The target was an anti-sigma factor antagonist from Amycolatopsis.

Target sequence: MIEGPPARVNFALELTSTGAATVLKAIGEIDASVSGELRDRLAAAIEAGAPVLADLSEVTFCDSTGLTALIHAHRAAVAAGTRFVLVTKQRAVLRPISLLGLAEILEIHPDVEAARTALG

Starting nanobody, numbered sequentially: QVQLVETGGGLVQAGGSLRLSCATSGFIFSNDIVGWYRQAPGKERELVASILAGGLTLYADSVKGRFTISRDNAKNTISLEMNSLKPDDTAVYYCNIYRFGSDEPDNWGQGTQVTVSS

Predicted structure:
């Protein structure tokens, strides 16, 4: 089991602000080793109050811990009145979301431009 | 490919209870998402309840407080306790296991019919 260092070669997390939204881009594989960081970064961005875009377009694997982070982010966003959107076309992310009935709750866009248009 | 067999359905009066059981052809891994789904005539299949890794449970709003999903890894089974049944719960019920990292297409069993009469 790979322990703890934040510099994993197969995962990166980039945060930017566009003035209209906070964009958090995840790249690679989301599993238990990185899901805590994802959860904490999403929570902080949601607390800041601007719309949050989680760009998962380059995420190729997302296990149950990653999904749990997204569900917690959604719940936090609803509680805070903050808009939270996802970007992905990846089956590895979309398939379990569909099976859990979350596609009706989570706002998902196929690319960043579609998401930005929706955010206004 | 995991094979799924749902049992425990039947005809019950409104207010009654049923316990559904799902047997699987292989082990249920701790990281699998397990769930119960249902499909009423003329409707799309919908999630009823699920368990994610770490024990997070999700329930459709229409069944919260009445249904309980559980898993028994020693028996390779997934169960759904259904109480206070309503005619609107009438449907074919299916279990499913989603295994991360699999490219396998959706694999559904035959399901078990639950009919709730008023």
């Amino acid at each position: 089991m790979i322990e703890g260092p934040p510099a994993r070669v197969n995962f990166a997390l980039e945060l930017t602000s566009t003035g209209a939204a906070t964009v958090l881009k995840a790249i690679g594989e989301i599993d238990a080793s990185v899901s805590g960081e994802l959860r904490d970064r999403l929570a902080a961005a949601i607390e800041a109050g601007a719309p949050v875009l989680a760009d998962l377009s380059e995420v190729t694997f997302c296990d149950s811990t990653g999904l749990t982070a997204l569900i917690h982010a959604h719940r936090a966003a609803v509680a805070a009145g903050t808009r939270f959107v996802l970007v992905t076309k990846q089956r590895a992310v979309l398939r379990p979301i569909s099976l859990l009935g979350l596609a009706e709750i989570l706002e998902i866009h196929p690319d960043v431009e579609a998401a930005r248009t929706a955010l206004g | 490919q995991v094979q799924l067999v749902e049992t425990g359905g039947g005809l019950v009066q409104a207010g009654g209870s049923l316990r559904l059981s799902c047997a699987t052809s292989g082990f249920i891994f701790s990281n699998d998402i397990v769930g119960w789904y249902r499909q009423a005539p003329g409707k799309e299949r919908e999630l009823v309840a699920s368990i994610l890794a770490g024990g997070l449970t999700l329930y459709a709003d229409s069944v919260k407080g009445r249904f309980t999903i559980s898993r028994d890894n020693a028996k390779n089974t997934i169960s759904l306790e259904m109480n206070s049944l309503k005619p609107d719960d009438t449907a074919v019920y299916y279990c499913n296991i989603y295994r991360f990292g699999s490219d396998e297409p959706d694999n559904w069993g035959q399901g078990t019919q639950v009919t709730v009469s008023s």

Structures and outcomes alike came from computational prediction, and none was measured experimentally.

## Variant 1

Tyr98Arg/Gly101Arg altered CDR3 of the starting template, where Tyr98 packed against target Arg95, Pro96 and Leu99, and Gly101 grazed Phe61. Predicted affinity fell, and the changes were dropped. No reliable pose emerged, though added positive charge may have been unwelcome near target Arg95.

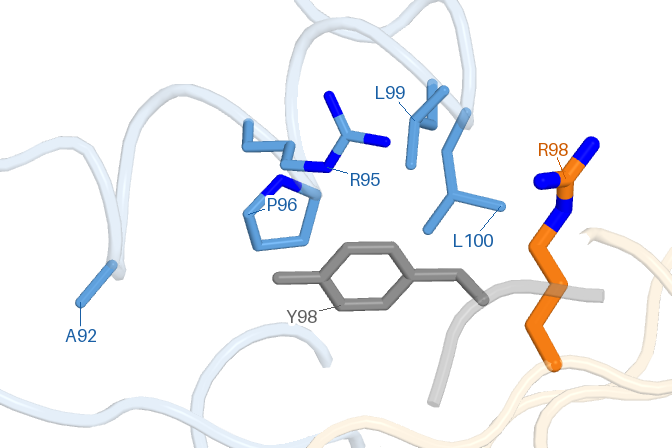
Tyr98Arg beside target Arg95, Pro96 and Leu99, with the old side chain gray, the new one orange and target residues blue. Here and below, any dashes link polar atoms that lie close in one sampled model; a bond that most other predictions lack is treated as absent in the text.

## Variant 2

In Asn31Ser/Asp106Glu, the CDR1 asparagine had brushed target Asp63 and Ser64, while the CDR3 aspartate had formed a salt bridge with Arg95. The pair was predicted to weaken binding and was discarded. The pose was too uncertain to explain why.

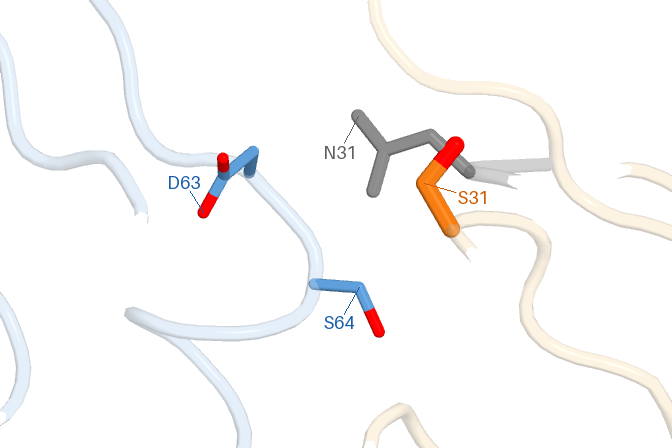
Asn31Ser near target Asp63 and Ser64.

## Variant 3

Glu104Val replaced a CDR3 residue with no stable target contact. Predicted affinity held steady, and the template stayed. Valine likewise made no lasting contact.

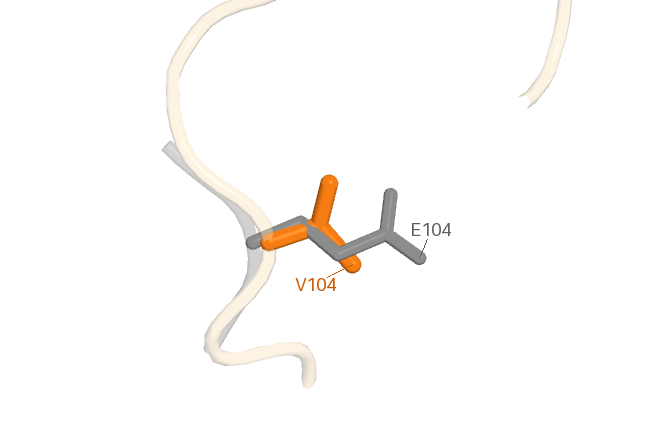
Glu104Val, with the old binder overlaid on the new pose and no target residue close enough to draw.

## Variant 4

Ile33His/Phe100Thr changed a CDR1 contact with target Leu100 and a CDR3 ring lying against Phe61 through Ser64, Leu67 and Pro96. Predicted affinity rose sharply, making this the template.

The pose shifted. His33 hydrogen-bonded to target Thr68 and the Ser64 backbone while packing on Leu67 and Leu100, whereas Thr100 hardly touched the target. Binder Ser50 gained a hydrogen bond to the target Leu100 backbone. Histidine plausibly suited this mixed polar and hydrophobic surface, and losing the ring may have allowed the shift, but neither change was tested alone.

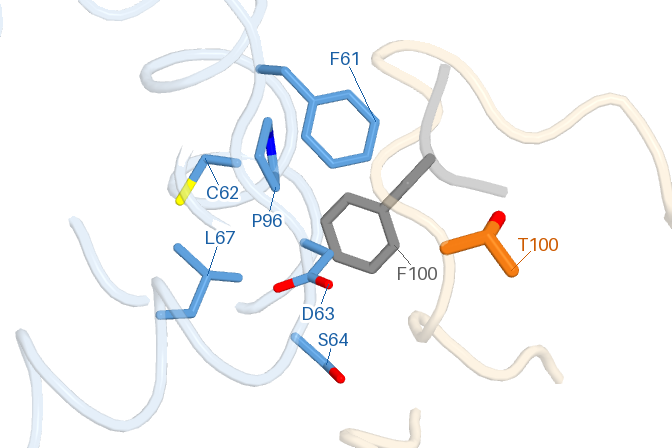
Phe100Thr beside target Phe61 through Ser64, Leu67 and Pro96.

## Variant 5

Gly54Ile/Leu58Phe enlarged two CDR2 residues. Gly54 had grazed target Arg75, and Leu58 had packed on Gly101 and Leu102. The variant was predicted to strengthen binding and became the template. Ile54 lay against target Ile71 and Arg75, while Phe58 additionally reached Glu104 and Ile105. Burying more nonpolar surface probably helped.

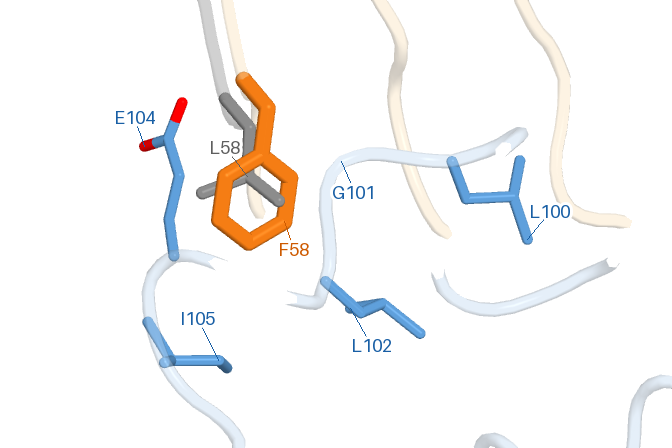
Leu58Phe beside target Gly101, Leu102, Glu104 and Ile105.

## Variant 6

Phe58Leu removed the ring touching target Gly101, Leu102, Glu104 and Ile105. With predicted affinity essentially unchanged, the template kept Phe58. Leucine held only the first two contacts, suggesting that the ring's reach was dispensable and that Ile54 had supplied most of the preceding gain.

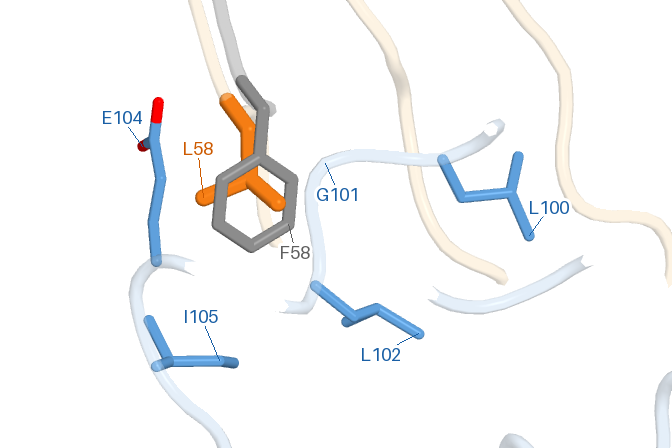
Phe58Leu beside target Gly101, Leu102, Glu104 and Ile105.

## Variant 7

Tyr98Leu/Gly101Ala returned to CDR3. Tyr98 now hydrogen-bonded to the target Cys62 backbone and packed on Asp63, Ser64, Leu67, Pro96 and Leu100, while Gly101 skimmed Phe61 through Asp63. Predicted affinity fell, so neither change was kept. Leu98 touched only target Pro96, Leu99 and Leu100, and Ala101 met Cys62. Leucine may have been too short to span the site.

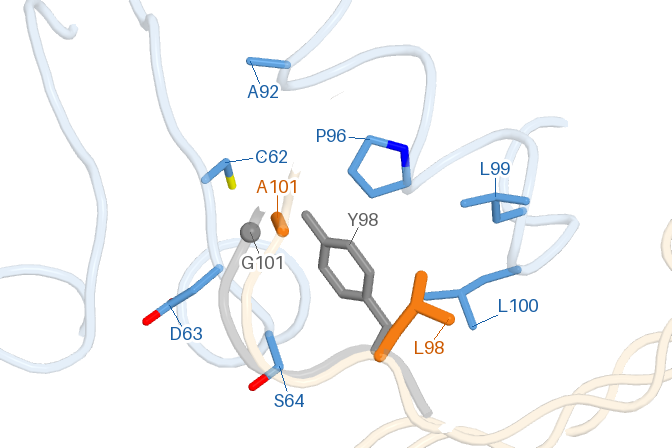
Tyr98Leu/Gly101Ala near target Cys62 through Ser64, Pro96 and Leu100.

## Variant 8

Pro105Phe replaced a CDR3 proline resting on target Arg95. Predicted affinity rose, and the change entered the template. Phe105 packed against target Pro96 and Leu99, and its backbone hydrogen-bonded to Arg95. Both the new packing and release from proline's backbone constraints could have contributed.

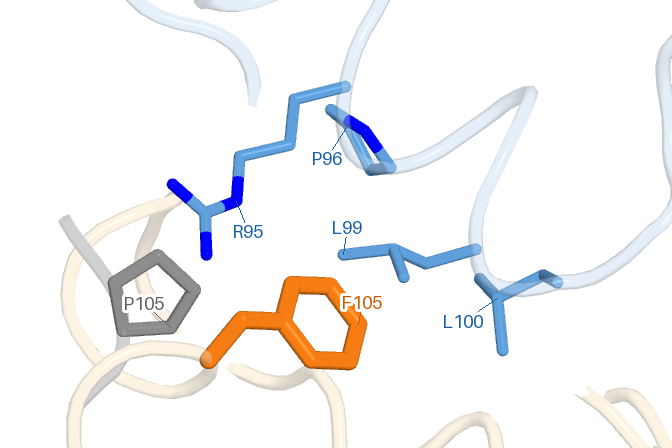
Pro105Phe beside target Arg95, Pro96 and Leu99.

## Variant 9

Leu56Ile/Phe58Gly/Ser102Thr/Phe105Trp altered both phenylalanine contacts just described, along with Leu56, which brushed target Ile71 and Ile105, and Ser102, which brushed Arg95. A steep fall in predicted affinity ruled it out.

Gly58 made no stable contact, Trp105 retained only target Leu99, Ile56 met Arg75, and Thr102 remained peripheral. Binder Ser50 also lost its hold on target Leu100. Removing the side chain at 58 was a plausible cause, though not an isolated one.

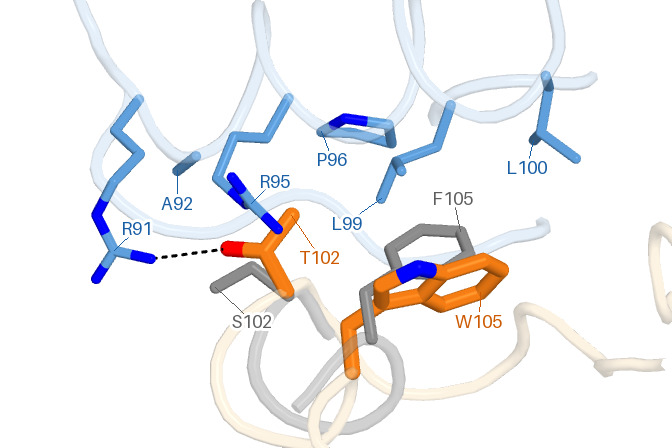
Phe105Trp and Ser102Thr near target Arg95, Pro96 and Leu99.

## Variant 10

Phe58Ile/Phe105Asp replaced the rings packed around target Leu102 and Leu99, respectively. Predicted affinity scarcely moved, and the template stood. Ile58 preserved most of the packing, but Asp105 had no lasting contact. This tolerance suggested that removing proline had mattered more than adding a ring at 105.

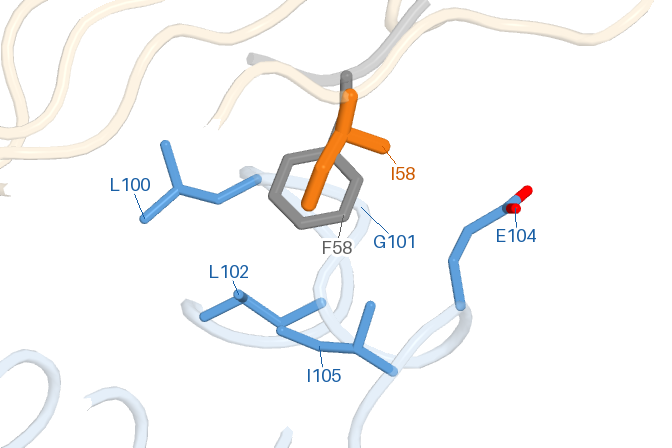
Phe58Ile beside target Gly101, Leu102 and Glu104.

## Variant 11

Tyr98Trp/Phe105Tyr enlarged two CDR3 rings that shared target Pro96. The pair was predicted to weaken binding and was set aside. Trp98 packed broadly but lacked the hydrogen bond to target Cys62, and Tyr105 lost Pro96 and the backbone bond to Arg95. The larger rings may have fitted less well, despite new hydrogen bonds from binder Thr100 and Gly101.

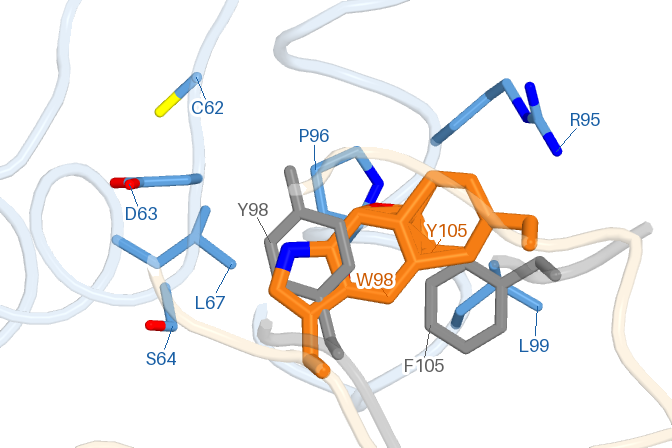
Tyr98Trp/Phe105Tyr near target Cys62, Leu67, Arg95, Pro96 and Leu99.

## Variant 12

Leu52Met/Tyr98Arg changed a CDR2 leucine touching target Ile71, Leu100 and Leu102, together with the tyrosine spanning Cys62 to Leu100. Predicted affinity declined, leaving the template in place. Met52 kept the same partners. Arg98 preserved the bond to target Cys62 but lost Asp63 and Leu67, hinting that ring packing mattered more than that bond.

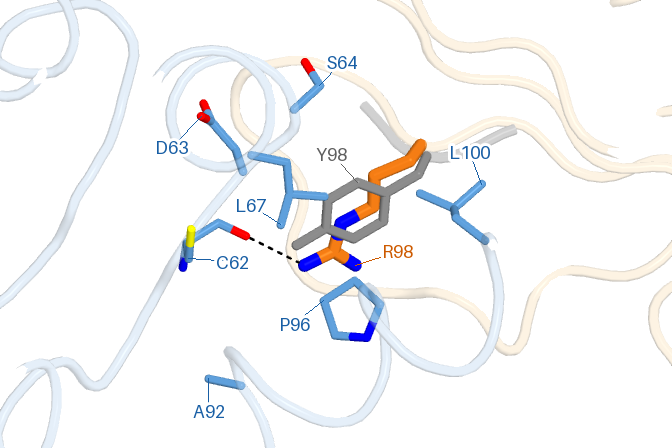
Tyr98Arg near target Cys62, Ser64, Leu67 and Pro96.

## Variant 13

Leu52Phe/Phe58Leu/Tyr98Phe/Phe105Met revisited the CDR2 contacts around target Leu102 and the CDR3 contacts around Pro96. Together the changes were predicted to strengthen binding, and all were carried forward.

Phe52 kept target Ile71, Leu100 and Leu102, and Phe98 kept tyrosine's packing without its hydrogen bond. Leu58 touched target Gly101 and Leu102, and Met105 only Leu99. The contacts did not explain the gain, although Phe52 may have filled its hydrophobic site more snugly.

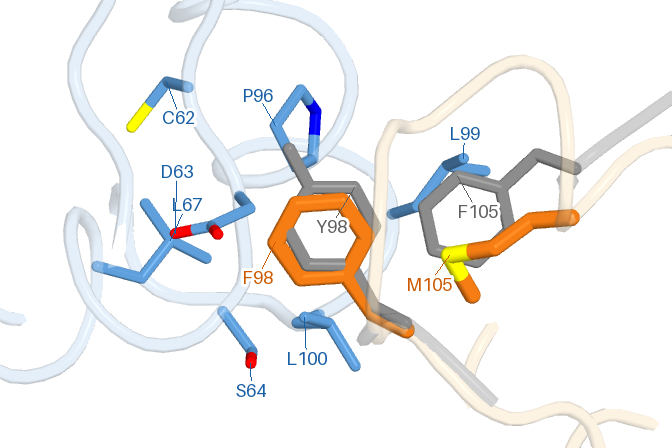
Tyr98Phe/Phe105Met near target Ser64, Leu67, Pro96, Leu99 and Leu100.

## Variant 14

Ile54Gly, His33Ile, Leu58Ile and Arg99Leu were combined as His33Ile/Ile54Gly/Leu58Ile/Arg99Leu. His33 had hydrogen-bonded to target Ser64 and Thr68, Ile54 had covered Ile71, His72 and Arg75, Leu58 had touched Gly101 and Leu102, and the Arg99 backbone had bonded to Ser64. Predicted affinity fell, and the variant was dropped.

Ile58 and Leu99 preserved their predecessors' contacts. Ile33, however, lost both hydrogen bonds, and Gly54 only grazed target Arg75, making these the likelier causes. Binder Asp103 also lost a salt bridge with target Arg91.

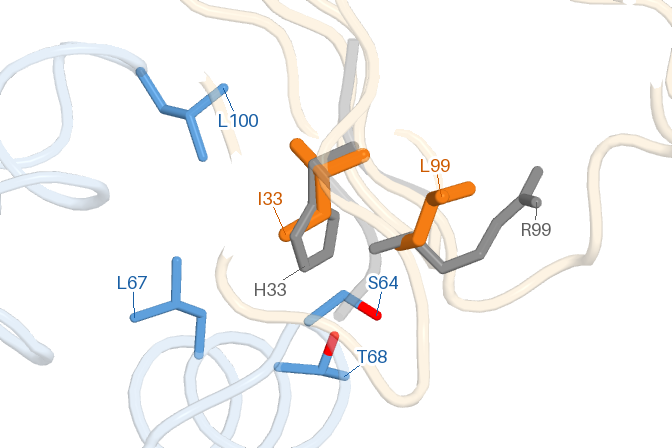
His33Ile and Arg99Leu near target Ser64, Leu67, Thr68 and Leu100.

## Variant 15

Tyr59Phe/Asp103Glu changed a CDR2 residue brushing target Glu104 and the CDR3 partner of target Arg91. Predicted affinity stayed level, so the template was retained. Phe59 remained marginal and Glu103 merely grazed target Arg95, suggesting that the lost salt bridge contributed little.

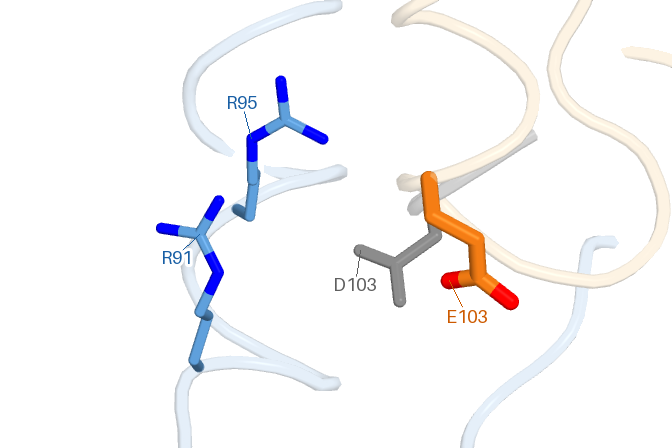
Asp103Glu near target Arg91 and Arg95.

## Variant 16

Ser50Leu/Leu56Trp/Phe98Trp/Arg99Asn replaced residues that bonded to the target Leu100 backbone, touched Ile71, packed between Ser64 and Leu100, and bonded to Ser64, respectively. The set was predicted to weaken binding greatly and was rejected.

Trp56 added contacts and Trp98 kept the old ones, but Leu50 and Asn99 lost their hydrogen bonds, as did binder His33 with target Thr68. The added bulk may have displaced these polar anchors.

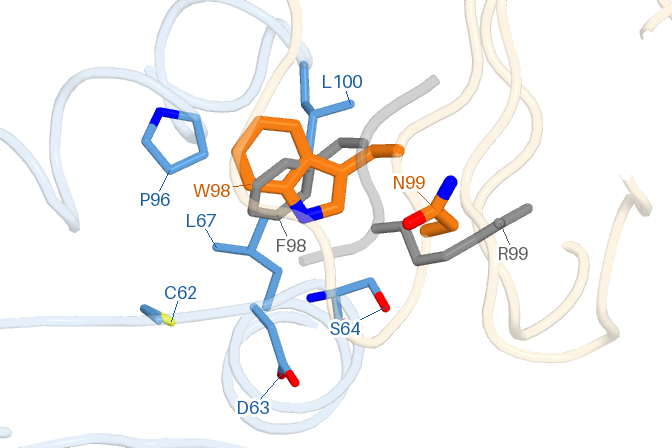
Phe98Trp/Arg99Asn near target Ser64, Leu67, Pro96 and Leu100.

## Variant 17

Gly35Lys/Asp103Asn changed a CDR1 glycine grazing target Leu100 and the aspartate paired with Arg91. Predicted affinity plunged, and the template stayed. Neither new residue made stable contact, the pose shifted, and framework Tyr37 and Leu47 lost target Leu99 and Leu100. Since that salt bridge had appeared dispensable, a long, charged lysine crowding the hydrophobic center was the likelier cause.

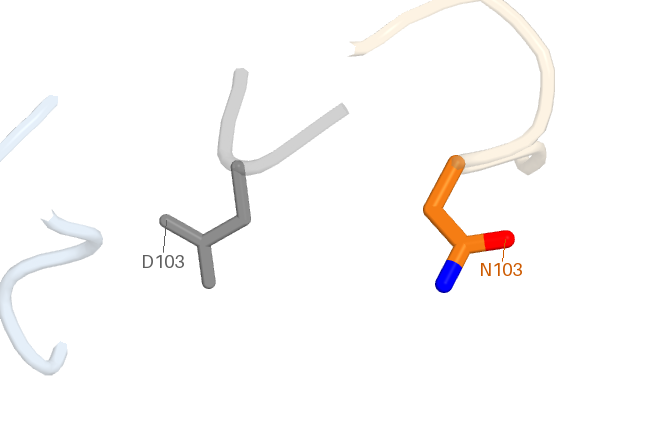
Asp103Asn, with the old binder overlaid on the new pose and no target residue close enough to draw.

## The final design

Variant 13 was the best overall, with a confidently modelled interface and far higher predicted affinity than the start.

Final sequence: QVQLVETGGGLVQAGGSLRLSCATSGFIFSNDHVGWYRQAPGKERELVASIFAIGLTLYADSVKGRFTISRDNAKNTISLEMNSLKPDDTAVYYCNIFRTGSDEMDNWGQGTQVTVSS

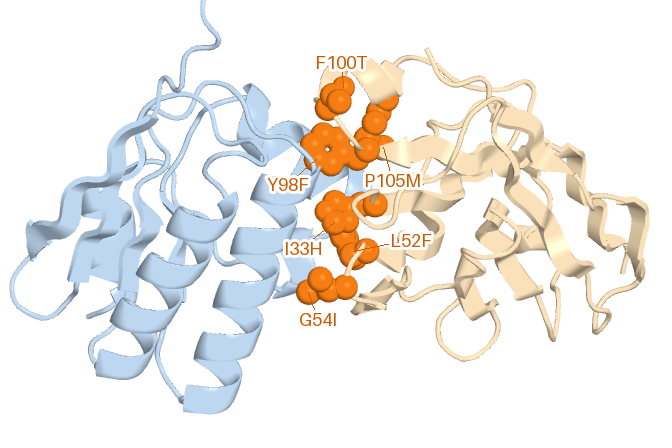
The final complex, with the target pale blue, the binder pale orange and side chains differing from the start as orange spheres.

The predictions favored hydrophobic packing around target Leu99 and Leu100, edged by hydrogen bonds. Binder Tyr37, Leu47 and Ser50 held this center, while His33, introduced with Thr100, and the Arg99 backbone engaged target Ser64. Position 98 suited phenylalanine or tyrosine, as every variant with leucine, arginine or tryptophan there lost predicted affinity, though always alongside other changes. In CDR2, Phe52, Ile54 and a hydrophobic residue at 58 covered target Ile71, Arg75 and Leu102. Position 105 tolerated varied replacements for proline, and Asp106 paired with target Arg95. The predictions argued against bulk at binder positions 35 and 50, glycine at 54 or 58, and trading the polar anchors for larger side chains.